# Designing a minibinder against a galactitol-specific PTS IIA component

The binder covers a surface formed by a largely nonpolar helix face and the strands and loops beside it. That surface belongs to the galactitol-specific IIA component of a Lactobacillaceae phosphotransferase system (PTS).

Target sequence: MFSKSLVNLNVCVNNADELFDFIGKDAHEKGFANENYVRGLKKREAQYPTGLIFSDIKLALPHVDSIYINKPFIYVAKNAFPLKWFQMGDSKEMEVNNFLFLGIKEPQKQVGLLSSIIASFQDKSFVDDFKKIDTSDVMVKLMINKFAQIAV

Starting binder, 64 residues in three helices: QISPELKELIEELLELAEKLYKIFRNKNDKKKIKKIYHKLKKYKDNGADEDDIEIAFDDISEII

The two are predicted to dock like this:
């Protein structure tokens, strides 16, 4: 599920907790996630960090158990400053300012979605477009064009 | 015996494992994902029951 209301390219928070509070509360108020979503984000990211380093961009993919999700979504966020984060797998420190918050209703769909995201962010053309886009309307069109085949 | 949906899940898990293997830089992470890949490959080639596939799904879920 894609919506320009689930894009914020001008976030300006100081750490992960603030980001989760800000984005998580917004997704909840818009009916995409339940009231426990923010707590779920903080717990899940602490236990299984989602930071990824690609050749031309860094990205984190905060996601939670389907029990926190009312409607499937992808929330695109860019923070003005890199935030301290941790890498998927080994939990080594990194910095990141690009985020895709994933609302996954059907757990099986997570696998295909993550594969598609990884492939897309290894594609220089897609990354160049993703980096250049500074409006929600254009960003949501990019995301639909790339990921609409994957029902989450 | 394996439903079309479970076959598709095995294929998707193999693809994700391969992609994670390529982007992970840490040797221990690569080894962990490689073990899951080989298990899934055996499931694809030899078959597996639903419980085995769910365990492999859970193993990847604890990485991502």
């Amino acid at each position: 599920m894609f919506s320009k209301s689930l894009v914020n390219l001008n976030v300006c928070v100081n750490n992960a907790d603030e980001l989760f509070d800000f984005i998580g509360k917004d997704a909840h108020e818009k009916g995409f996630a339940n009231e426990n979503y923010v707590r779920g984000l903080k717990k899940r990211e602490a236990q299984y960090p989602t930071g990824l380093i690609f050749s031309d961009i860094k990205l984190a993919l905060p996601h939670v158990d389907s029990i926190y999700i009312n409607k499937p979504f992808i929330y695109v966020a860019k923070n003005a400053f890199p935030l301290k984060w941790f890498q998927m797998g080994d939990s080594k420190e990194m910095e990141v300012n690009n985020f895709l918050f994933l609302g996954i209703k059907e757990p099986q769909k997570q696998v295909g979605l993550l594969s598609s995201i990884i492939a897309s962010f290894q594609d220089k053309s897609f990354v160049d477009d993703f980096k250049k886009i500074d409006t929600s309307d254009v960003m949501v069109k990019l995301m639909i064009n790339k990921f609409a085949q994957i029902a989450v | 015996q394996i439903s079309p949906e479970l076959k598709e899940l095995i294929e998707e898990l193999l693809e994700l494992a391969e992609k994670l293997y390529k982007i992970f830089r840490n040797k221990n992470d690569k080894k962990k994902i490689k073990k899951i890949y080989h298990k899934l490959k055996k499931y694809k080639d030899n078959g597996a029951d639903e419980d085995d596939i769910e365990i492999a799904f859970d193993d990847i879920s604890e990485i991502i």

All structures and outcomes here come from a computer model and remain untested by experiment. Each step edits the parent, the best design so far, and is compared with it. Edited residues always belong to the binder, and the partners they touch belong to the target.

## The first helix and its neighbors

Step 1. Lys19 in the first helix touches Ser115, Ile118 and Ala119, and Glu62 in the third touches Tyr48. What follows from Lys19 to Glu and Glu62 to Ala?

Prediction: The design ranks better, and both edits pass into the new parent. Glu19 trades Ser115 for a hydrogen bond to Gln122, while Ala62 keeps Tyr48. The bond may help, though neither edit is tested alone.

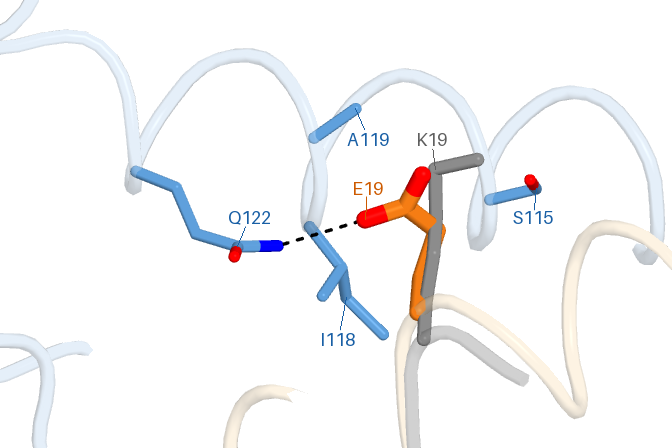
Lys19 to Glu beside Ser115, Ile118, Ala119 and Gln122, with the old side chain gray, the new one orange and target residues blue. These views use one predicted model apiece and draw its polar contacts as dashes; the text counts only contacts that most of the models share.

Step 2. Leu13 meets Val111, loop residue Phe24 meets Met88, and Ile63 grazes Pro49, Met88 and Gly89. What about Leu13 to Ala, Phe24 to Val and Ile63 to Gln?

Prediction: It ranks far worse, and the model cannot place it reliably. Losing so much nonpolar surface may weaken both interface and fold.

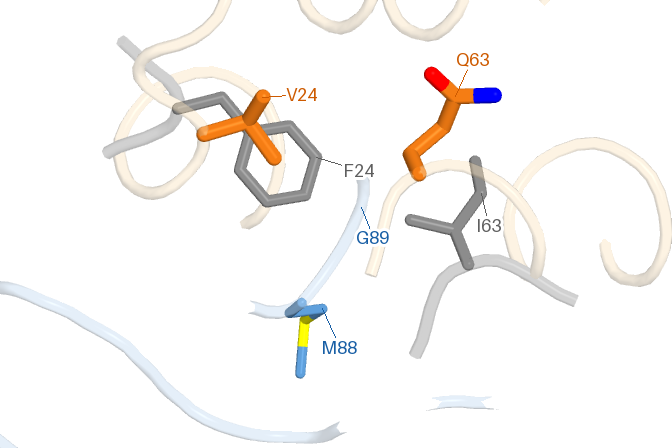
Ile63 to Gln and Phe24 to Val near target Met88 and Gly89, with the variant overlaid on the parent's pose.

Step 3. Leu16 rests against Val111, Leu114 and Ser115, while Ile63 makes only glancing contact. How do Leu16 to Ile and Ile63 to Phe fare?

Prediction: Predicted affinity decreases sharply, and the binding position is uncertain. Isoleucine's branch near the backbone or phenylalanine's bulk may fit poorly.

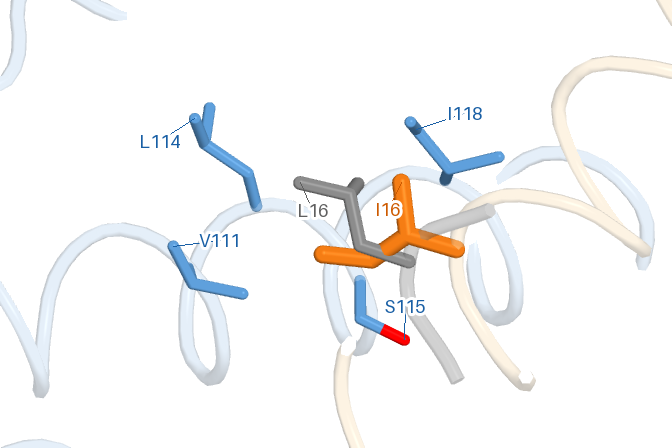
Leu16 to Ile beside target Val111, Leu114, Ser115 and Ile118.

Step 4. In this parent, Glu12 touches Gln108, and Phe24 lies on Met88. What happens with Glu12 to Ala and Phe24 to Lys?

Prediction: The pair is expected to hurt badly. Ala12 meets Val111 and Lys24 hydrogen-bonds to Met88's backbone, but binder Phe57 loses Pro107 and Val111, and binder Ser61 loses Arg44. Lysine is probably a poor substitute for a ring against methionine.

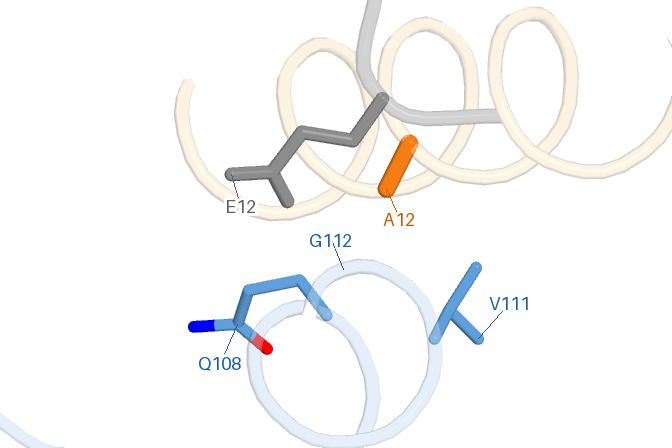
Glu12 to Ala near target Gln108, Val111 and Gly112.

Step 5. Leu20 touches Ile118, and Ala62 touches Tyr48. Asp29, in the second helix, meets Gly89 and Asp90, hydrogen-bonding to the latter's backbone despite their like charges. What of Leu20 to Lys, Asp29 to Glu and Ala62 to Glu?

Prediction: The variant ranks much worse, with no dependable placement. Putting lysine's charge against nonpolar Ile118 is a plausible cause.

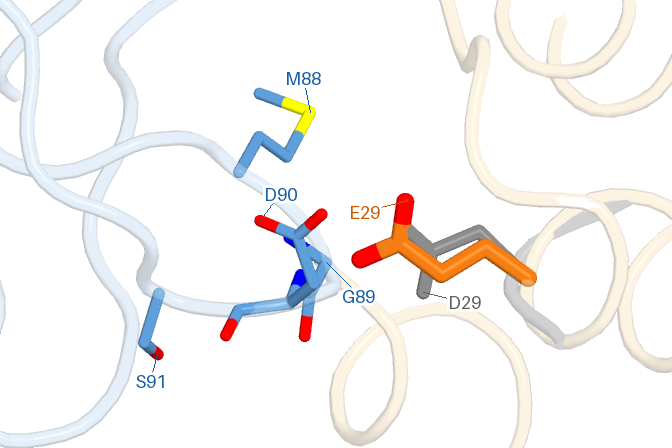
Asp29 to Glu near target Met88, Gly89, Asp90 and Ser91, with the variant overlaid on the parent's pose.

Step 6. Leu9 touches Gln108, Glu19 bonds to Gln122, and Asp29 bonds to Asp90's backbone. How do Leu9 to Gln, Glu19 to Leu and Asp29 to Tyr compare?

Prediction: They rank far worse. Tyr29 hydrogen-bonds to Gly89's backbone, but Gln9 has no lasting partner, Leu19 cannot bond to Gln122, and binder Leu20 leaves Ile118. The first helix seems to loosen.

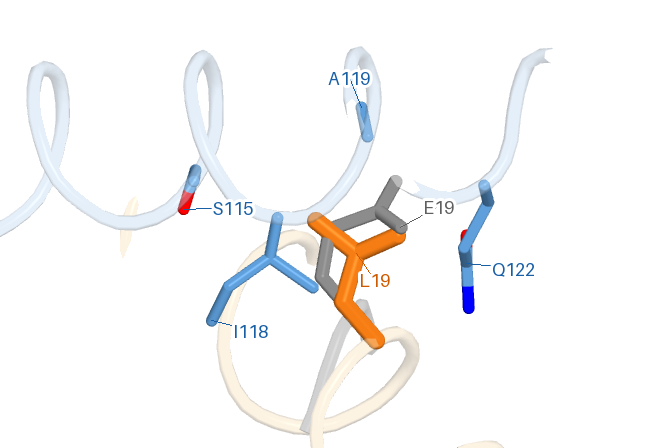
Glu19 to Leu beside target Ser115, Ile118, Ala119 and Gln122.

Step 7. Glu12 lies against Gln108, and Ser61 forms a backbone hydrogen bond with Arg44. What do Glu12 to His and Ser61 to Leu do?

Prediction: The ranking hardly moves, so the parent stays. His12 touches Val111 and Gly112. Leu61 keeps the Arg44 bond, which suggests that serine's side chain is dispensable.

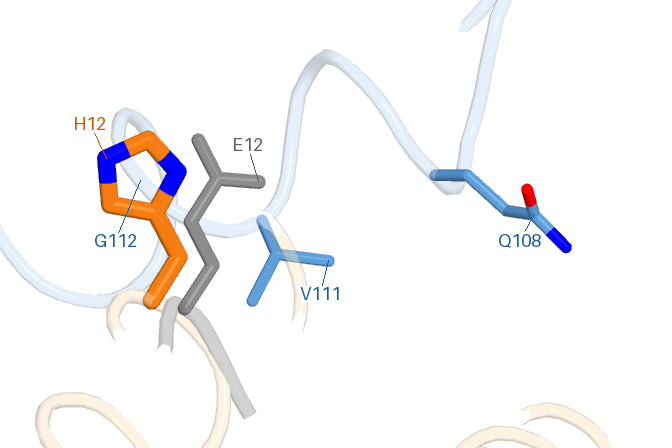
Glu12 to His near target Gln108, Val111 and Gly112.

Step 8. Glu19 reaches Gln122, and Asp29 bonds to Asp90's backbone. What comes of Glu19 to Asp and Asp29 to Glu?

Prediction: Predicted affinity decreases steeply. The shorter Asp19 bonds to Ser115 and loses Ala119 and Gln122, while Glu29 loses the backbone bond. Charges are unchanged, so side-chain reach probably matters.

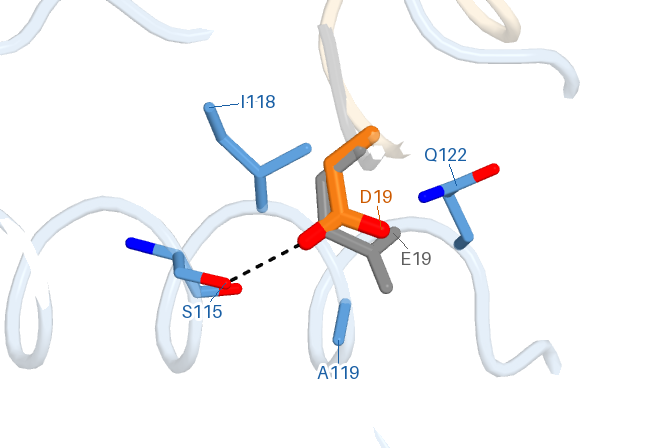
Glu19 to Asp beside target Ser115, Ile118, Ala119 and Gln122.

## The target's strands and helix face

Step 9. Leu13 touches Val111, Glu15 brushes Ser115, and Ile23 sits among Leu52, Phe54, Ile118 and Gln122. What follows from Leu13 to Met, Glu15 to Val and Ile23 to Phe?

Prediction: The design ranks far worse. Met13 and Val15 keep the same partners, but Phe23 gives up Ile118 and Gln122 and gains Ile53. Binder Glu19 also loses Ile118, Ala119 and Gln122, so the ring may push this end off the target's helix.

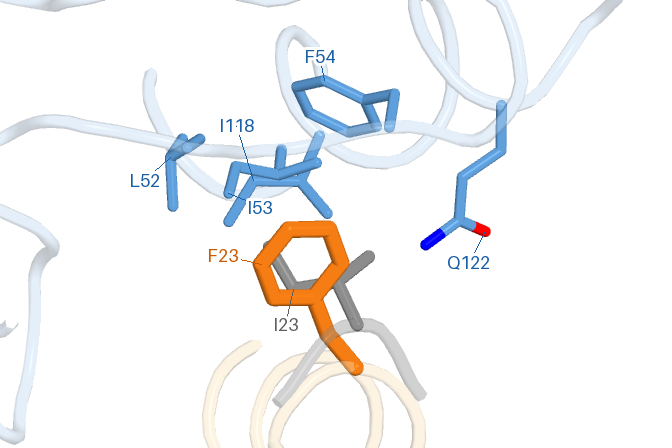
Ile23 to Phe among target Leu52, Ile53, Phe54, Ile118 and Gln122.

Step 10. Glu12 touches Gln108, and loop residue Arg25 touches Ile53. How do Glu12 to Leu and Arg25 to Asn fare?

Prediction: They rank about level with the parent, which stays. Leu12 adds Val111, while Asn25 has no steady partner. Either both changes matter little or they cancel.

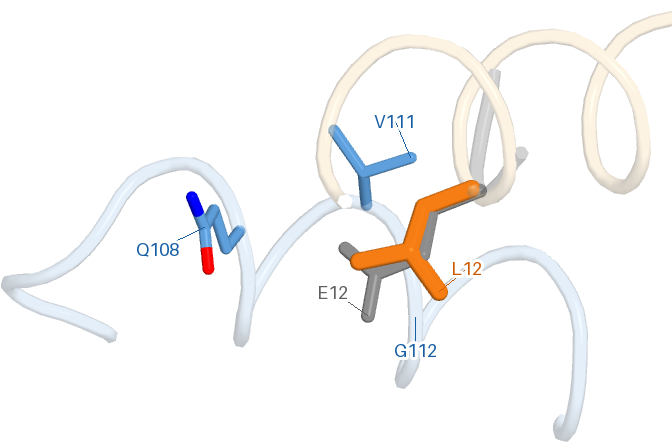
Glu12 to Leu near target Gln108, Val111 and Gly112.

Step 11. Leu13 meets Val111, and Leu16 spans Val111, Leu114 and Ser115. Terminal Ile64 touches Met88 and Leu114, with backbone hydrogen bonds to Arg44 and His63. What about Leu13 to Trp, Leu16 to Ile and Ile64 to Phe?

Prediction: A large decrease in affinity is predicted. Trp13 keeps Val111, but Ile16 loses Leu114. Phe64 gains target Leu61 and Ile118 yet loses both bonds. Binder Leu20, Ile23 and Phe57 also shed contacts, suggesting that the added bulk disturbs the fit.

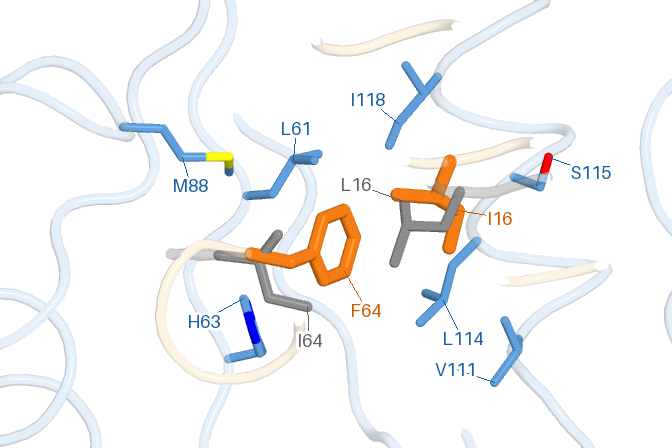
Ile64 to Phe and Leu16 to Ile among target Leu61, His63, Met88, Val111, Leu114, Ser115 and Ile118.

Step 12. Leu16 lies on Val111, Leu114 and Ser115, and Lys22 touches Gln122. What happens with Leu16 to Phe and Lys22 to Val?

Prediction: These edits are expected to hurt considerably. Phe16 adds Ile118, but Val22 only skims Gln122. Binder Glu19 shifts from Ile118 and Ala119 to Ser115, and binder Leu9 loses Gln108. The ring may displace its neighbors.

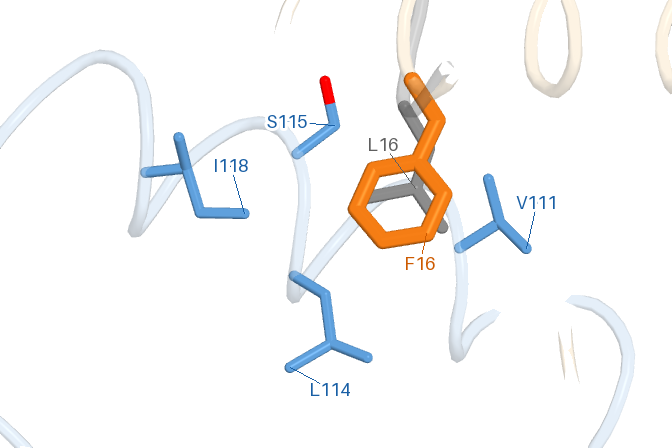
Leu16 to Phe beside target Val111, Leu114, Ser115 and Ile118.

Step 13. Glu12 touches Gln108, and Ile23 bridges the target's strand and helix. How do Glu12 to Gly and Ile23 to Phe compare?

Prediction: The variant ranks worse. Gly12 scarcely reaches Val111, and glycine tends to destabilize helices. As in step 9, Phe23 moves toward Ile53 and binder Glu19 loses its partners, which strengthens the case against this ring.

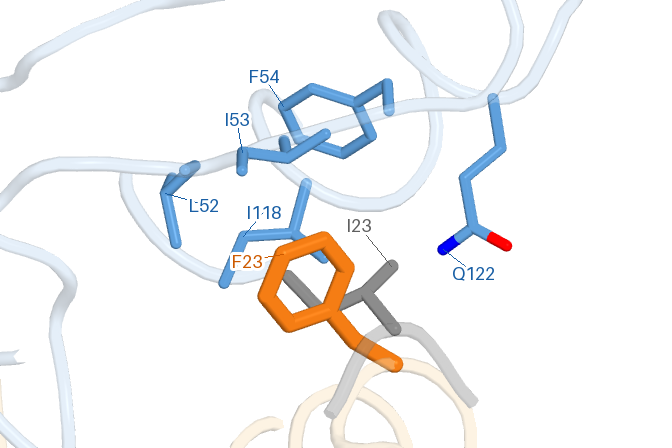
Ile23 to Phe among target Leu52, Ile53, Phe54, Ile118 and Gln122.

Step 14. Leu13 meets Val111, Leu20 meets Ile118, and Arg25 meets Ile53. What of Leu13 to Gln, Leu20 to Tyr and Arg25 to Lys?

Prediction: It ranks much worse, and the model finds no trustworthy arrangement. Polar groups probably suit these leucine sites poorly, though no contacts are available to confirm it.

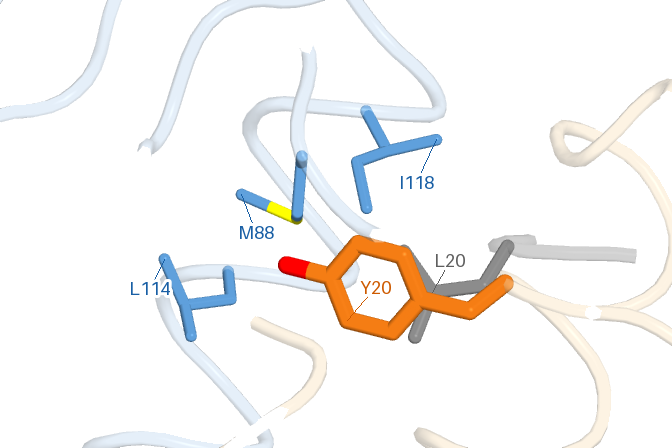
Leu20 to Tyr near target Met88, Leu114 and Ile118.

## The Asp90 loop and the interface edges

Step 15. Asp29 sits by Gly89 and like-charged Asp90, while Asp52 in the third helix has no regular partner. What do Asp29 to Val and Asp52 to Gln do?

Prediction: The ranking is essentially unchanged, and the parent stays. Val29 keeps both neighbors, Gln52 stays clear of the target, and binder Asn26 gains a hydrogen bond to Asp90. Relief from repulsion may offset the lost backbone bond.

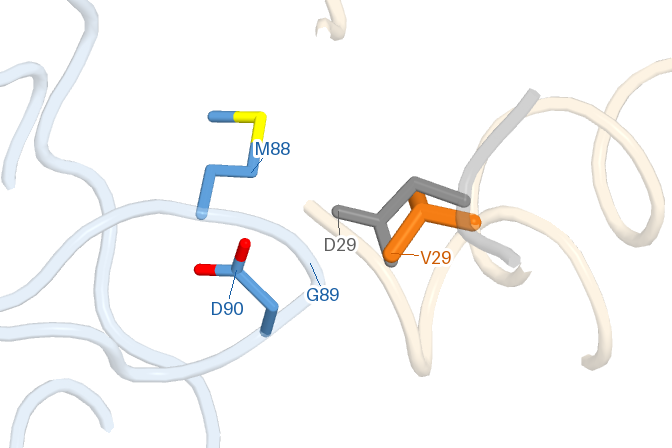
Asp29 to Val near target Met88, Gly89 and Asp90.

Step 16. Glu19 bonds to Gln122, and Ala62 touches Tyr48. What comes of Glu19 to Arg and Ala62 to Ser?

Prediction: Predicted affinity decreases. Ser62 keeps Tyr48, while Arg19 touches Ser115, Ile118 and Ala119, as the original lysine did. The missing Gln122 bond may explain the decline.

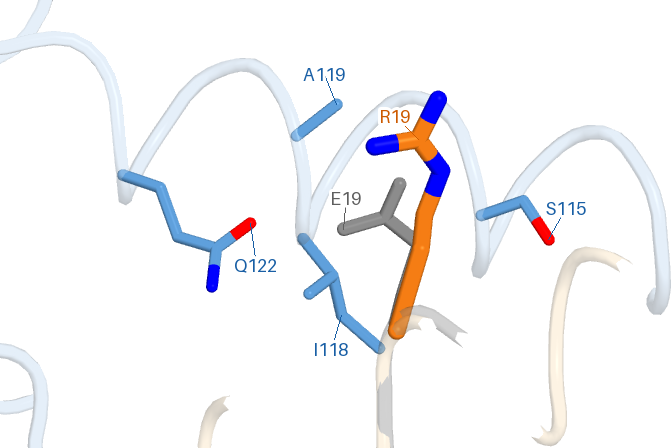
Glu19 to Arg beside target Ser115, Ile118, Ala119 and Gln122.

Step 17. Glu12 touches Gln108, Leu13 touches Val111, and Asp29 lies by Gly89 and Asp90. How do Glu12 to Ala, Leu13 to Ile and Asp29 to Val fare?

Prediction: The design ranks better, and all three edits are kept. Ala12 meets Val111, Ile13 only brushes it, and Val29 holds the loop without a like charge. Binder Glu8 gains a salt bridge to Lys109, while binder Glu5 and Leu9 gain Gln108 and Pro107, respectively. The first helix may sit better, but no single edit can be credited. Ala12's presence here does point to Lys24 as the likelier problem in step 4.

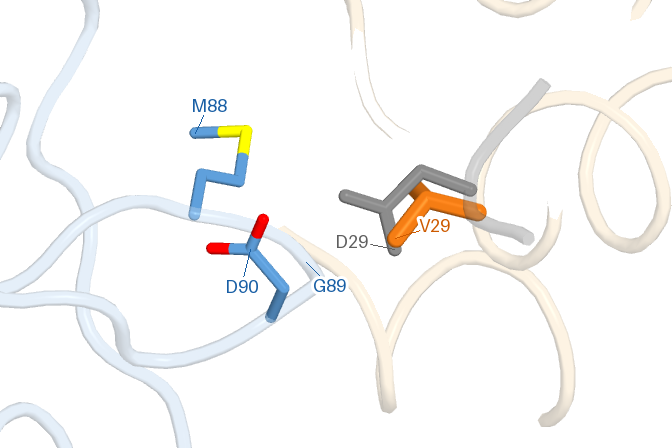
Asp29 to Val near target Met88, Gly89 and Asp90.

## What this target wants

The best design comes from step 17. It carries Glu12 to Ala, Leu13 to Ile, Lys19 to Glu, Asp29 to Val and Glu62 to Ala, and it ranks far better than the start, with a confidently modelled interface.

Final sequence: QISPELKELIEAILELAEELYKIFRNKNVKKKIKKIYHKLKKYKDNGADEDDIEIAFDDISAII

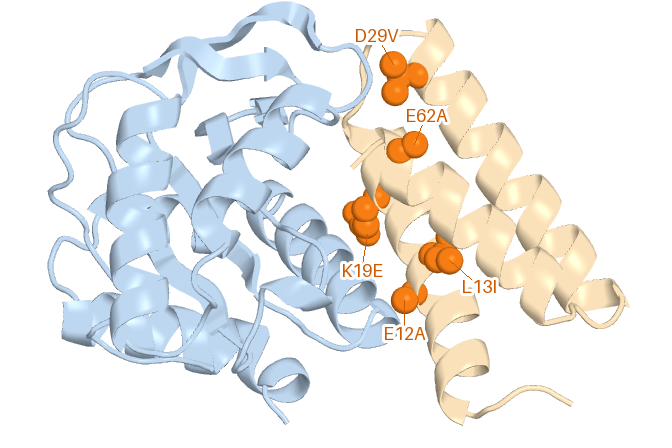
The final complex, with the target pale blue, the binder pale orange and side chains that differ from the start as orange spheres.

The predictions favor a closely fitted nonpolar center. Binder Leu9, Leu16, Leu20 and Phe57 cover the target's helix from Pro107 to Ile118, and binder Ile23 links that helix to target Leu52 and Phe54. Binder Phe24 and Ile64 cover target Met88, while binder positions 61 and 64 form backbone bonds with target Arg44.

At the edges, they favor binder Glu19 reaching target Gln122, Glu8 pairing with target Lys109, and Asn26 bonding to target Asp90. Binder position 12 accepts alanine, histidine or leucine, 13 takes leucine or isoleucine, 29 takes aspartate or valine, and alanine suffices at 62.

The predictions discourage rings at binder positions 16, 23 and 64, isoleucine at 16, charges at 20 or 24, and replacing Glu19. Because every edit came with others, these preferences are inferences from combined changes.